Scientist: A tyrosine sits in a loop near the start of our target, a corrinoid adenosyltransferase from the Parcubacteria group.

The target sequence is: MLYTGRGDDGTTTLYGGKKRIGKDSKIIGALGSVDETNSFVGWCKAEACEEEMKQVLEAAQQVLFVLQAEIAGSDKTVRVRDVQRMEKDIKKFSAELAPIKGFVLAGETKRAAMLDVARTIARRAERCINKGLNEGELKIGEAALAYLNRLSSLLYVLARVTNVRARKKEKPPKY

The starting 79-residue minibinder is: GDLEKKRAHFEEELRHAIELMASGEVDTNILMVIGAKMARFAKDNGIDIETESAKLAAQLPEDDAQNLRQFAEMAVALQ

Modelled complex:
């Protein structure tokens, strides 16, 4: 094994002497952010009490894998119908909620708090993706970006519904 | 060009991917980018990933064959 120049030119952990260019590192970073999101959605799914929520979260994981494949350069792409299906789910679960005004403090149930963590991670992944798009480092379709945007909305709604179904009232912060 | 040369190149890239996995310094996202590129190469050249990976796996120690099967499954999923 030769040890020279590995990682020195802005490439990451290549072994065996092969190099990757710096733009691949931005693709890899975007993949990592979506992978993290997918993993936390999986954690939420594992902890969900109700089959309905497990199925919605698993469906999100399946589309997030397609998003990862799209980012990686695969011919697989997120479809408009995937976004539409998520929008239908958001509408369905939102119907269980009274209108929400102002901020809501997380933490009334463990499961809802986990969904709120996944929501913030999804929002961070969205910012990572938008940065890569703006810099010309990523190429993904509009449906893929829309899906990630809607995912944070889905996770928000699922967190609120989780507390409502557990009969826990959420509190606003004190100003 | 020659399909035989393209299959040989594909096999060489499979060996490099296994080498990266065995190094213990693998980033799975790096492997996904490599897998997507190899999946595109295979599609463009009429190379069957499952067939070529199975041929190579038969020549490898079990640890390497296991890594190859995992990589090949991912590459097929990326097609």
């Amino acid at each position: 094994m030769l040890y020279t120049g590995r990682g020195d030119d802005g490439t990451t952990t290549l072994y065996g002497g092969k190099k990757r260019i710096g733009k691949d590192s931005k693709i890899i970073g975007a993949l990592g952010s979506v992978d993290e999101t997918n993993s936390f959605v999986g954690w939420c799914k594992a902890e969900a009490c109700e089959e309905e929520m497990k199925q919605v979260l698993e469906a999100a994981q399946q589309v997030l894998f397609v998003l990862q494949a799209e980012i990686a350069g695969s011919d697989k792409t997120v479809r408009v119908r995937d976004v539409q299906r998520m929008e239908k789910d958001i509408k369905k679960f939102s119907a269980e909620l009274a209108p929400i005004k102002g901020f809501v403090l997380a933490g009334e149930t463990k499961r809802a708090a986990m969904l709120d963590v996944a929501r913030t991670i999804a929002r961070r992944a969205e910012r990572c993706i938008n940065k890569g798009l703006n810099e010309g480092e990523l190429k993904i379709g509009e449906a893929a970006l829309a899906y990630l945007n809607r995912l944070s909305s889905l996770l928000y709604v699922l967190a609120r519904v989780t507390n409502v179904r557990a009969r826990k009232k959420e509190k606003p912060p004190k100003y | 060009g020659d399909l035989e040369k393209k299959r040989a190149h594909f096999e060489e890239e499979l060996r490099h991917a296994i080498e990266l996995m065995a190094s213990g310094e693998v980033d799975t996202n790096i492997l996904m980018v490599i897998g997507a590129k190899m999946a595109r190469f295979a599609k463009d050249n009429g190379i069957d990933i499952e067939t070529e990976s199975a041929k190579l796996a038969a020549q490898l120690p079990e640890d390497d064959a296991q890594n190859l099967r995992q990589f090949a499954e991912m590459a097929v999923a990326l097609q």

Colleague: That tyrosine is the target's Y15. All structures and binding effects here are computed predictions, not experimental findings. Each variant is compared with the template, the best design so far, initially the starting sequence.

Scientist: What do L20F in the binder's helix 1 and M32Q and R40Y in helix 2 do to target engagement?

Colleague: Probably weaken it. They enlarge a leucine, make a methionine polar and remove a positive charge. Neither design has a reliable pose, so contacts cannot explain the difference. The template stays.

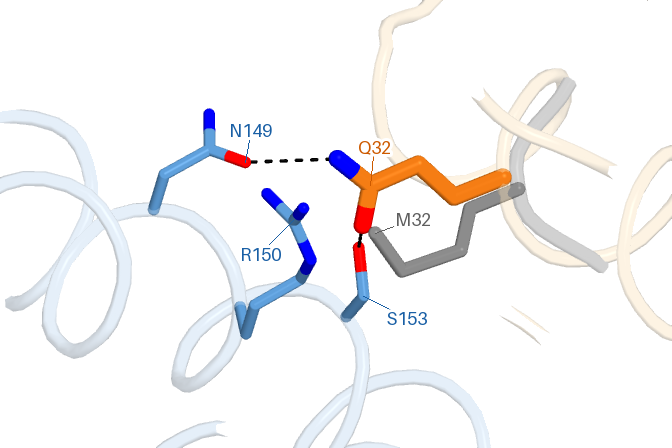
M32Q near target N149, R150 and S153, with the old binder laid onto the new pose; old side chains are gray, new ones orange and target residues blue. These views use one predicted model apiece and draw its polar contacts as dashes; the discussion ignores those that don't recur across predictions.

Scientist: Could A17V in helix 1, with T28R and I30L in helix 2, give a tighter hold?

Colleague: Yes, a tighter hold is predicted, and all three carry forward. A credible pose appears, with L30 against the target's L2 and I28, a natural hydrophobic match. V17 and R28 make no consistent contact, but the credit cannot be divided.

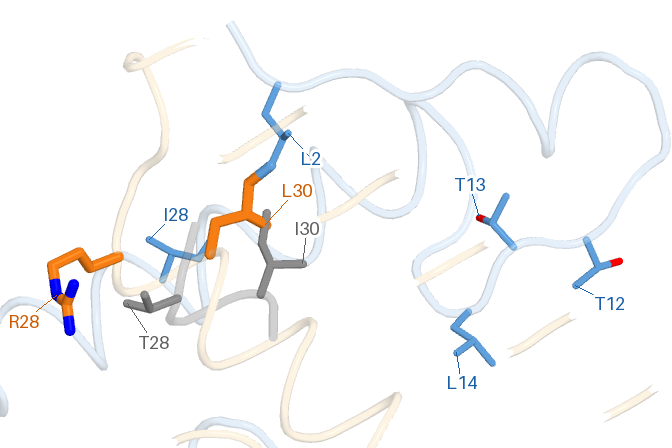
I30L and T28R with target L2, T12, T13, L14 and I28.

Scientist: Briefly, what is the expected effect of N29D, L30E and M38H in helix 2?

Colleague: They are expected to diminish binding. In the template, N29 lies against the target's I28 and L31, L30 against its L2 and I28, and M38 against its L14. The variant has no dependable pose, perhaps because these hydrophobic partners suit charged or polar replacements poorly.

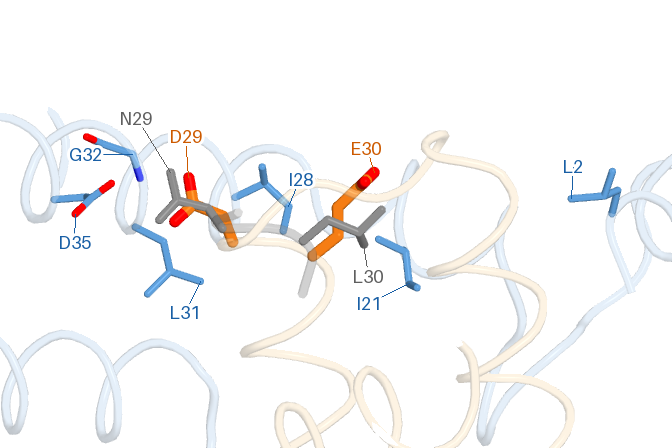
N29D and L30E with target L2, I21, I28, L31 and D35.

Scientist: What would you expect from L78R in helix 4?

Colleague: Much weaker binding, most likely. L78 rests on the target's A69 and S74, and with arginine the pose becomes uncertain. This change comes alone, so I infer that the spot suits a hydrophobic side chain better than a long, charged one.

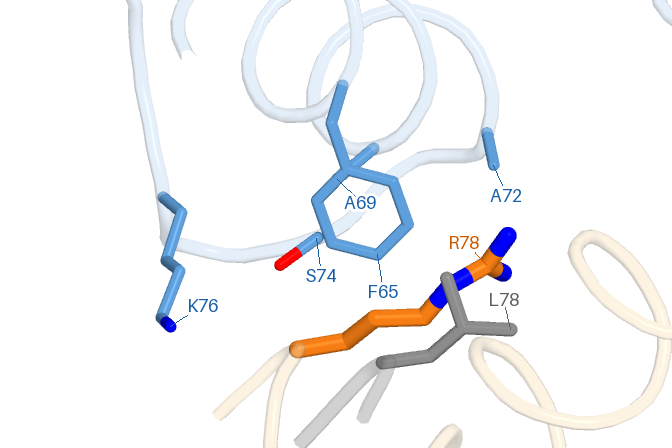
L78R with target F65, A69, A72, S74 and K76.

Scientist: Would swapping in H16S in helix 1, with M38F and K43N in helix 2, improve the design?

Colleague: Yes, a predicted improvement, and this becomes the template. H16 grazes the target's T4 and Y15, while S16 grazes only Y15. F38 keeps the methionine's contact with target L14, offering a broader hydrophobic face. N43 gives up the lysine's salt bridge to target D75. These contacts do not clearly explain the gain.

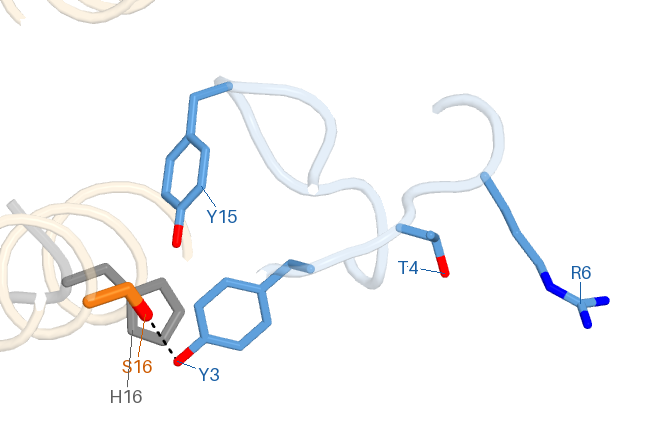
H16S with target Y3, T4, R6 and Y15.

Scientist: What is your prediction for H9F in helix 1?

Colleague: Probably no change in engagement. H9 lies against the target's T12 and hydrogen-bonds to its backbone at G10 and T12. Phenylalanine cannot make those bonds and settles on target L14. Meanwhile, binder S16 gains a hydrogen bond to the target's Y15, and F38 reaches that tyrosine too. The trade seems even, and H9 stays.

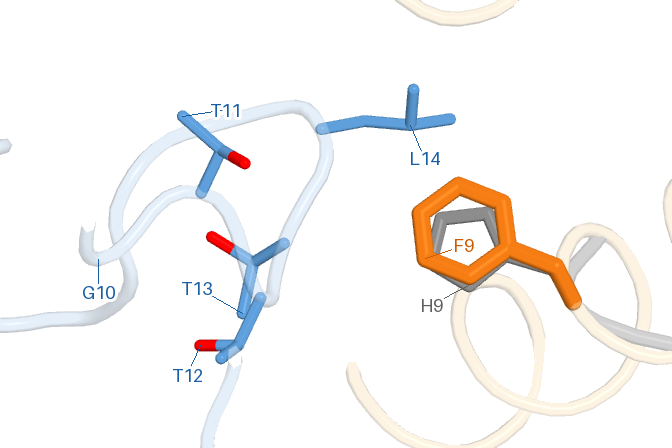
H9F with target G10, T12, T13 and L14.

Scientist: Could E13D in helix 1, with R28A and V33L in helix 2, tighten the hold?

Colleague: No, the modelled hold is looser. E13 lies along the target's T13 and L14, hydrogen-bonding to T13 and the L14 backbone, whereas the shorter aspartate only brushes L14. A28 loses the salt bridge R28 now makes with target D35, and binder F41 leaves target L14. L33 adds the target's Y15, D24 and I28 to the valine's contact with A72, but apparently cannot offset the losses.

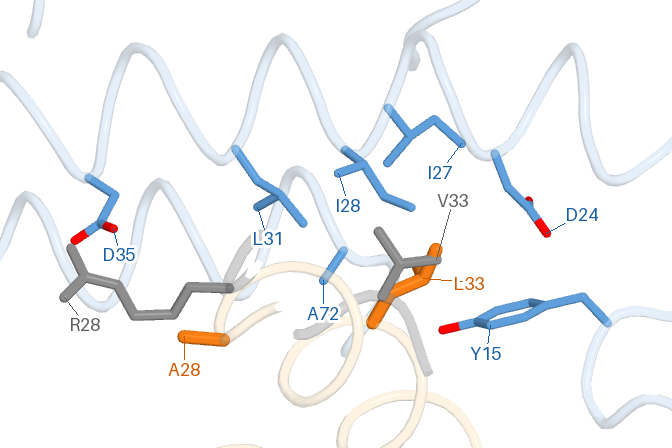
V33L and R28A with target Y15, D24, I28, D35 and A72.

Scientist: In short, what should L20Q in helix 1, with L30R and A36V in helix 2, do to binding?

Colleague: They are expected to have no real effect. L20 just brushes the target's L2, while Q20 hydrogen-bonds to its Y15, as binder S16 also does here. R30 trades contact with target I21 and I28 for a salt bridge to D24. V36 adds target G73 to the alanine's partners, A72 and S74. New polar bonds may simply balance lost hydrophobic contact, and none of the changes is kept.

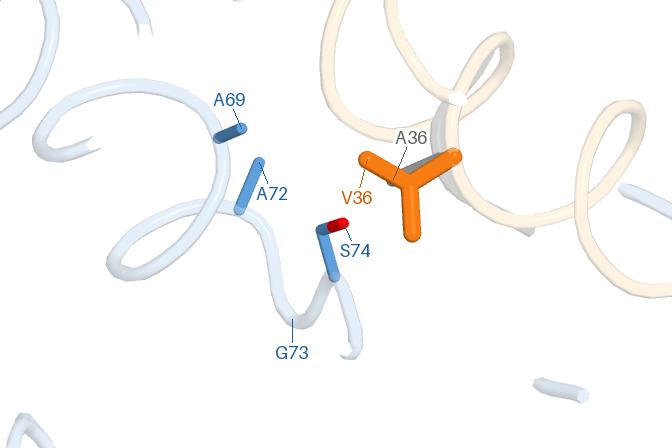
A36V with target A69, A72, G73 and S74.

Scientist: What would you expect with N29E, M32A and F38M, all in helix 2?

Colleague: Far weaker binding, probably, with no trustworthy pose. M32 spans the target's L31, F65, Q68 and A69, a patch alanine is too short to cover. E29 brings charge to where the asparagine meets target I28 and L31, and M38 removes the ring resting on target L14. Any of these could contribute.

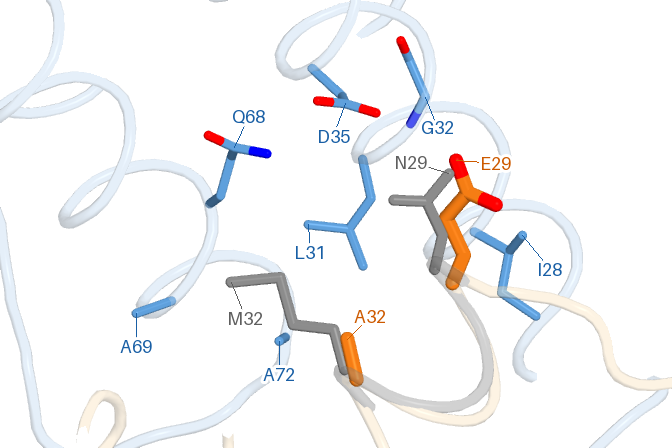
M32A and N29E, laid onto the template's pose, with target I28, L31, D35, Q68 and A69.

Scientist: Would replacing the template with F10M in helix 1, plus N29R and M32S, be an improvement?

Colleague: No, a large predicted setback, again without a reliable pose. F10 only skims the target's L14. The likelier problems are a charged R29 beside target I28 and L31, and a small, polar S32 where methionine covers the patch around target F65.

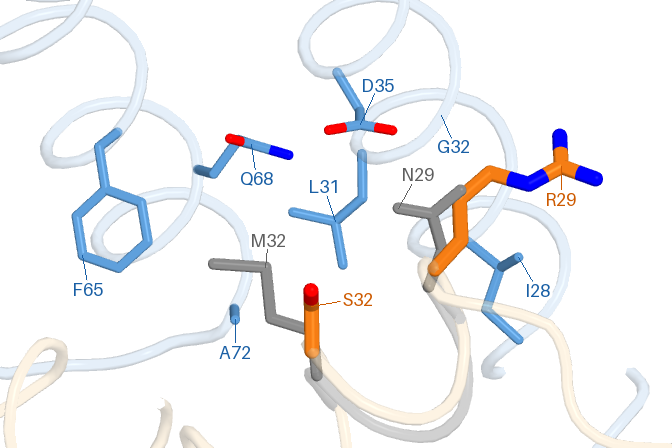
N29R and M32S with target I28, L31, D35, F65 and Q68.

Scientist: Predict the consequence of N29E alone.

Colleague: Probably much weaker engagement. The asparagine's contacts with target I28 and L31 give way to an uncertain pose. An acid plausibly fares badly beside those hydrophobic residues and the target's negative D35. Since this change suffices, the earlier loss cannot be pinned on M32A or F38M.

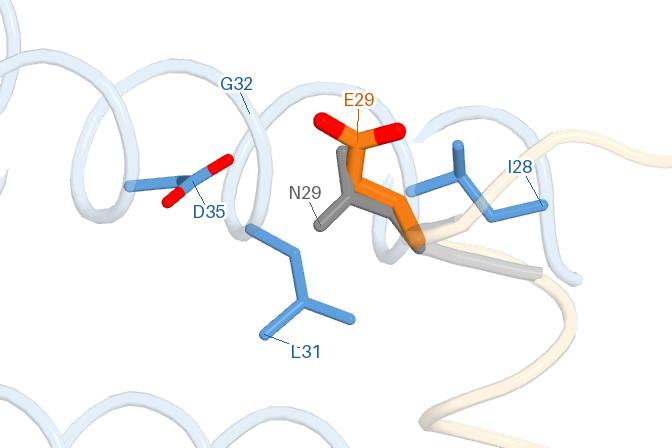
N29E, laid onto the template's pose, with target I28, L31, G32 and D35.

Scientist: Could H9F, together with N29F and K37I in helix 2, give a tighter hold?

Colleague: Yes, the predicted hold is tighter, and all three enter the template. F29 keeps the target's I28 and L31 and extends over G32 and D35; glycine, lacking a side chain, may leave room for the ring. I37 keeps the lysine's contacts with target L14 and Y15 without placing a positive charge near target R20. F9 trades the histidine's backbone bonds for contact with target T13 and L14.

Elsewhere, binder E13 gains a salt bridge to target R6, S16 bonds to target Y15, and L30 reaches target R20. H9F alone makes little difference, which points to N29F, K37I or the combination.

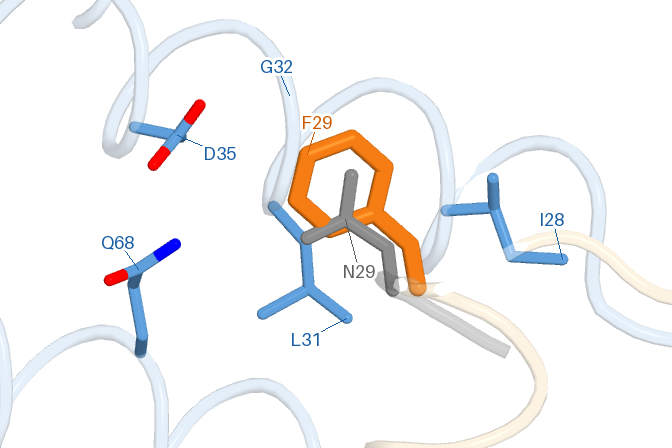
N29F with target I28, L31, G32, D35 and Q68.

Scientist: What is the short answer for P61S, in a binder loop?

Colleague: It is expected to diminish binding greatly. Neither residue makes steady contact, yet the pose shifts, and binder E13, S16 and L30 lose contacts with target R6, Y15 and R20, respectively. Proline's rigidity may help hold the helices in place, though that is only an inference.

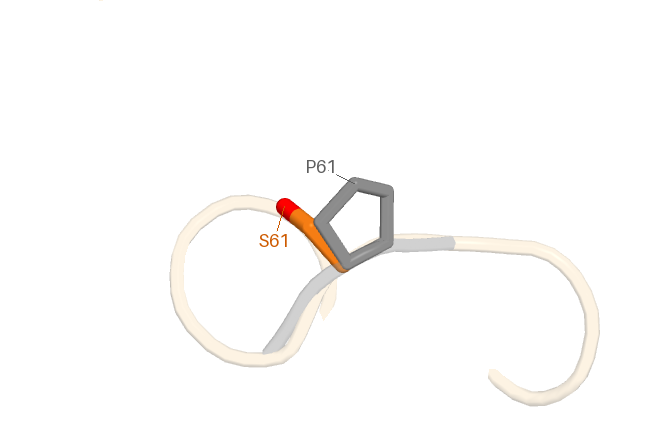
P61S, with the old binder laid onto the new pose and no target residue close enough to draw.

Scientist: What would you expect if K55E were applied in helix 3?

Colleague: Stronger binding, probably, so it carries forward. Neither side chain has a steady target partner, and binder E13 even loses its salt bridge to target R6. The charge reversal might act indirectly, but the contacts do not account for the gain.

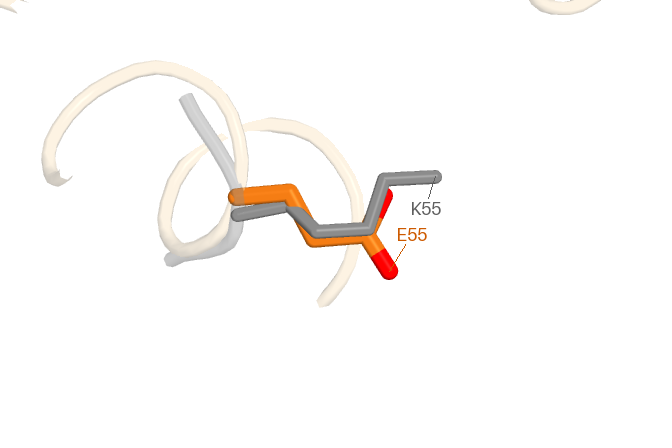
K55E, with no target residue close enough to draw.

Scientist: Would swapping in E19H in helix 1, A36V, and Q79S at the binder's tail improve things?

Colleague: No, the prediction is a major setback. E19 forms a salt bridge with target R6, A36 sits on target A72 and S74, and Q79 grazes target K76. The pose moves and no replacement keeps a steady contact. Binder E13, S16 and L20 also lose interactions with target T13, Y15 and I21, respectively. Losing the acid may matter, and valine at 36 is tolerated in another combination, but no cause is isolated.

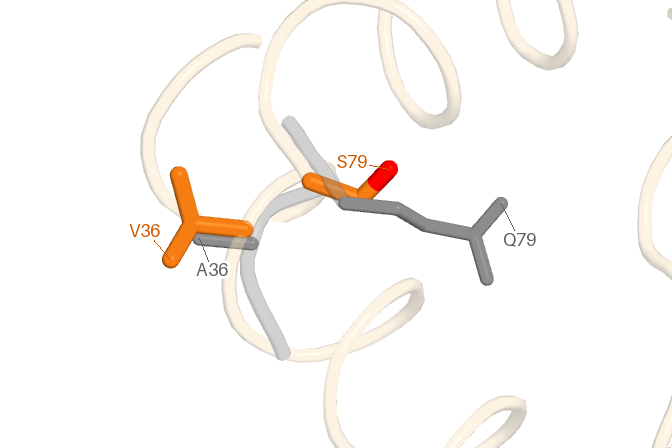
A36V and Q79S, with the old binder laid onto the new pose and no target residue close enough to draw.

Scientist: How do F29I and N43R in helix 2, with A77E in helix 4, affect engagement?

Colleague: They probably weaken it sharply, leaving no credible pose. Isoleucine may be unable to match the ring's spread from target I28 to D35, and E77 puts charge where alanine meets target F65. N43 only brushes target D75, and any attraction arginine offers there does not rescue the variant.

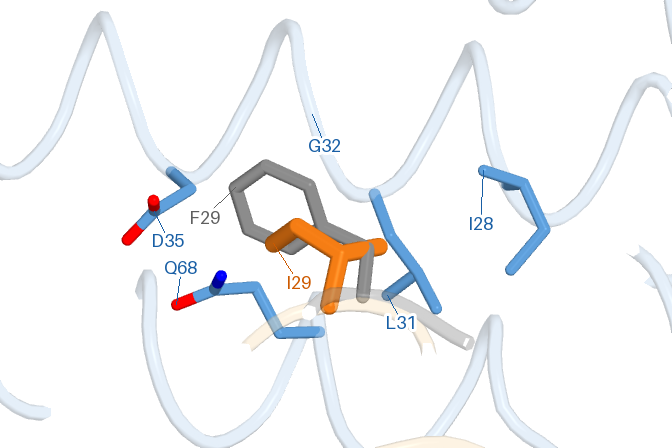
F29I with target I28, L31, G32, D35 and Q68.

Scientist: Could K6L and S16H in helix 1, with L30I, tighten the hold?

Colleague: No, a far looser hold is predicted, in a shifted pose. Position 6 makes no steady contact either way. S16 nestles against the target's Y15 with hydrogen bonds, one involving backbone, whereas the bulkier H16 only skims target T13. I30 keeps target I28 but exchanges R20 and I21 for L2. Binder V17 leaves target Y15, and L20 leaves target K18 and I21. Both reversions are plausible causes.

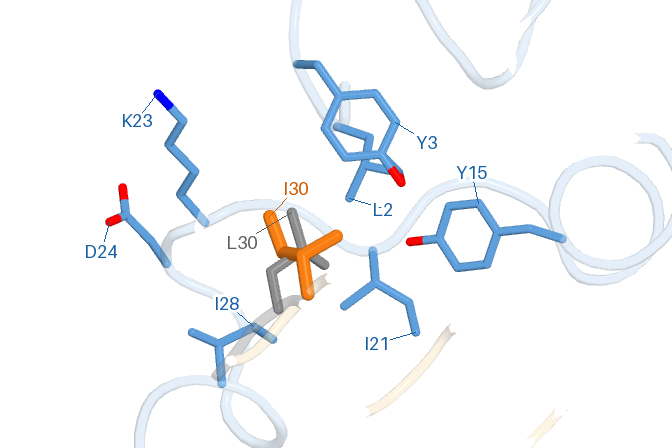
L30I with target L2, Y15, I21, D24 and I28.

Scientist: Which design is best overall?

Colleague: The K55E template, which has a confidently modelled interface and is predicted to bind far better than the start. It carries H9F, H16S, A17V, T28R, N29F, I30L, K37I, M38F, K43N and K55E.

Its sequence is: GDLEKKRAFFEEELRSVIELMASGEVDRFLLMVIGAIFARFANDNGIDIETESAELAAQLPEDDAQNLRQFAEMAVALQ

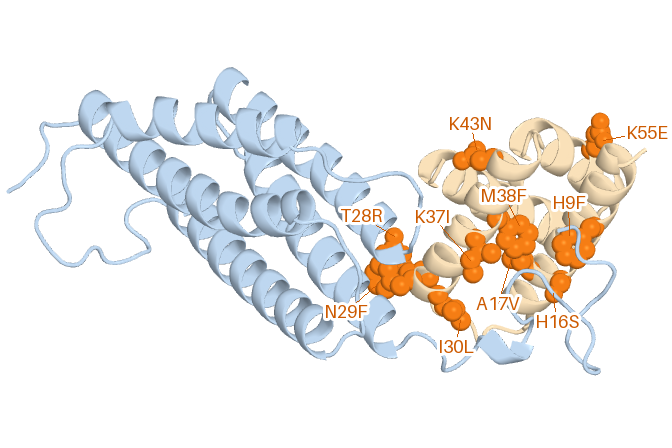
The final complex, with the target pale blue, the binder pale orange and side chains that differ from the start as orange spheres.

Scientist: So what does this target want from a binder?

Colleague: The predictions favor hydrophobic cover for the target's L14 and Y15 from binder F9, V17, I37, F38 and F41, with a small S16 and a long E13 hydrogen-bonding to that loop. On the target's helices, they favor an aromatic F29 over I28, L31 and G32, leucine at 30 beside I21 and I28, a long M32 reaching F65, and hydrophobic A77 and L78 on F65 and A69. Binder E19, R28 and R40 supply complementary charges for target R6, D35 and D75.

They argue most directly against glutamate at 29, arginine at 78 and serine in place of P61. Less certainly, since these changes come in groups, they disfavor shortening 13 or 32, enlarging 16, and placing an acid at 30 or 77.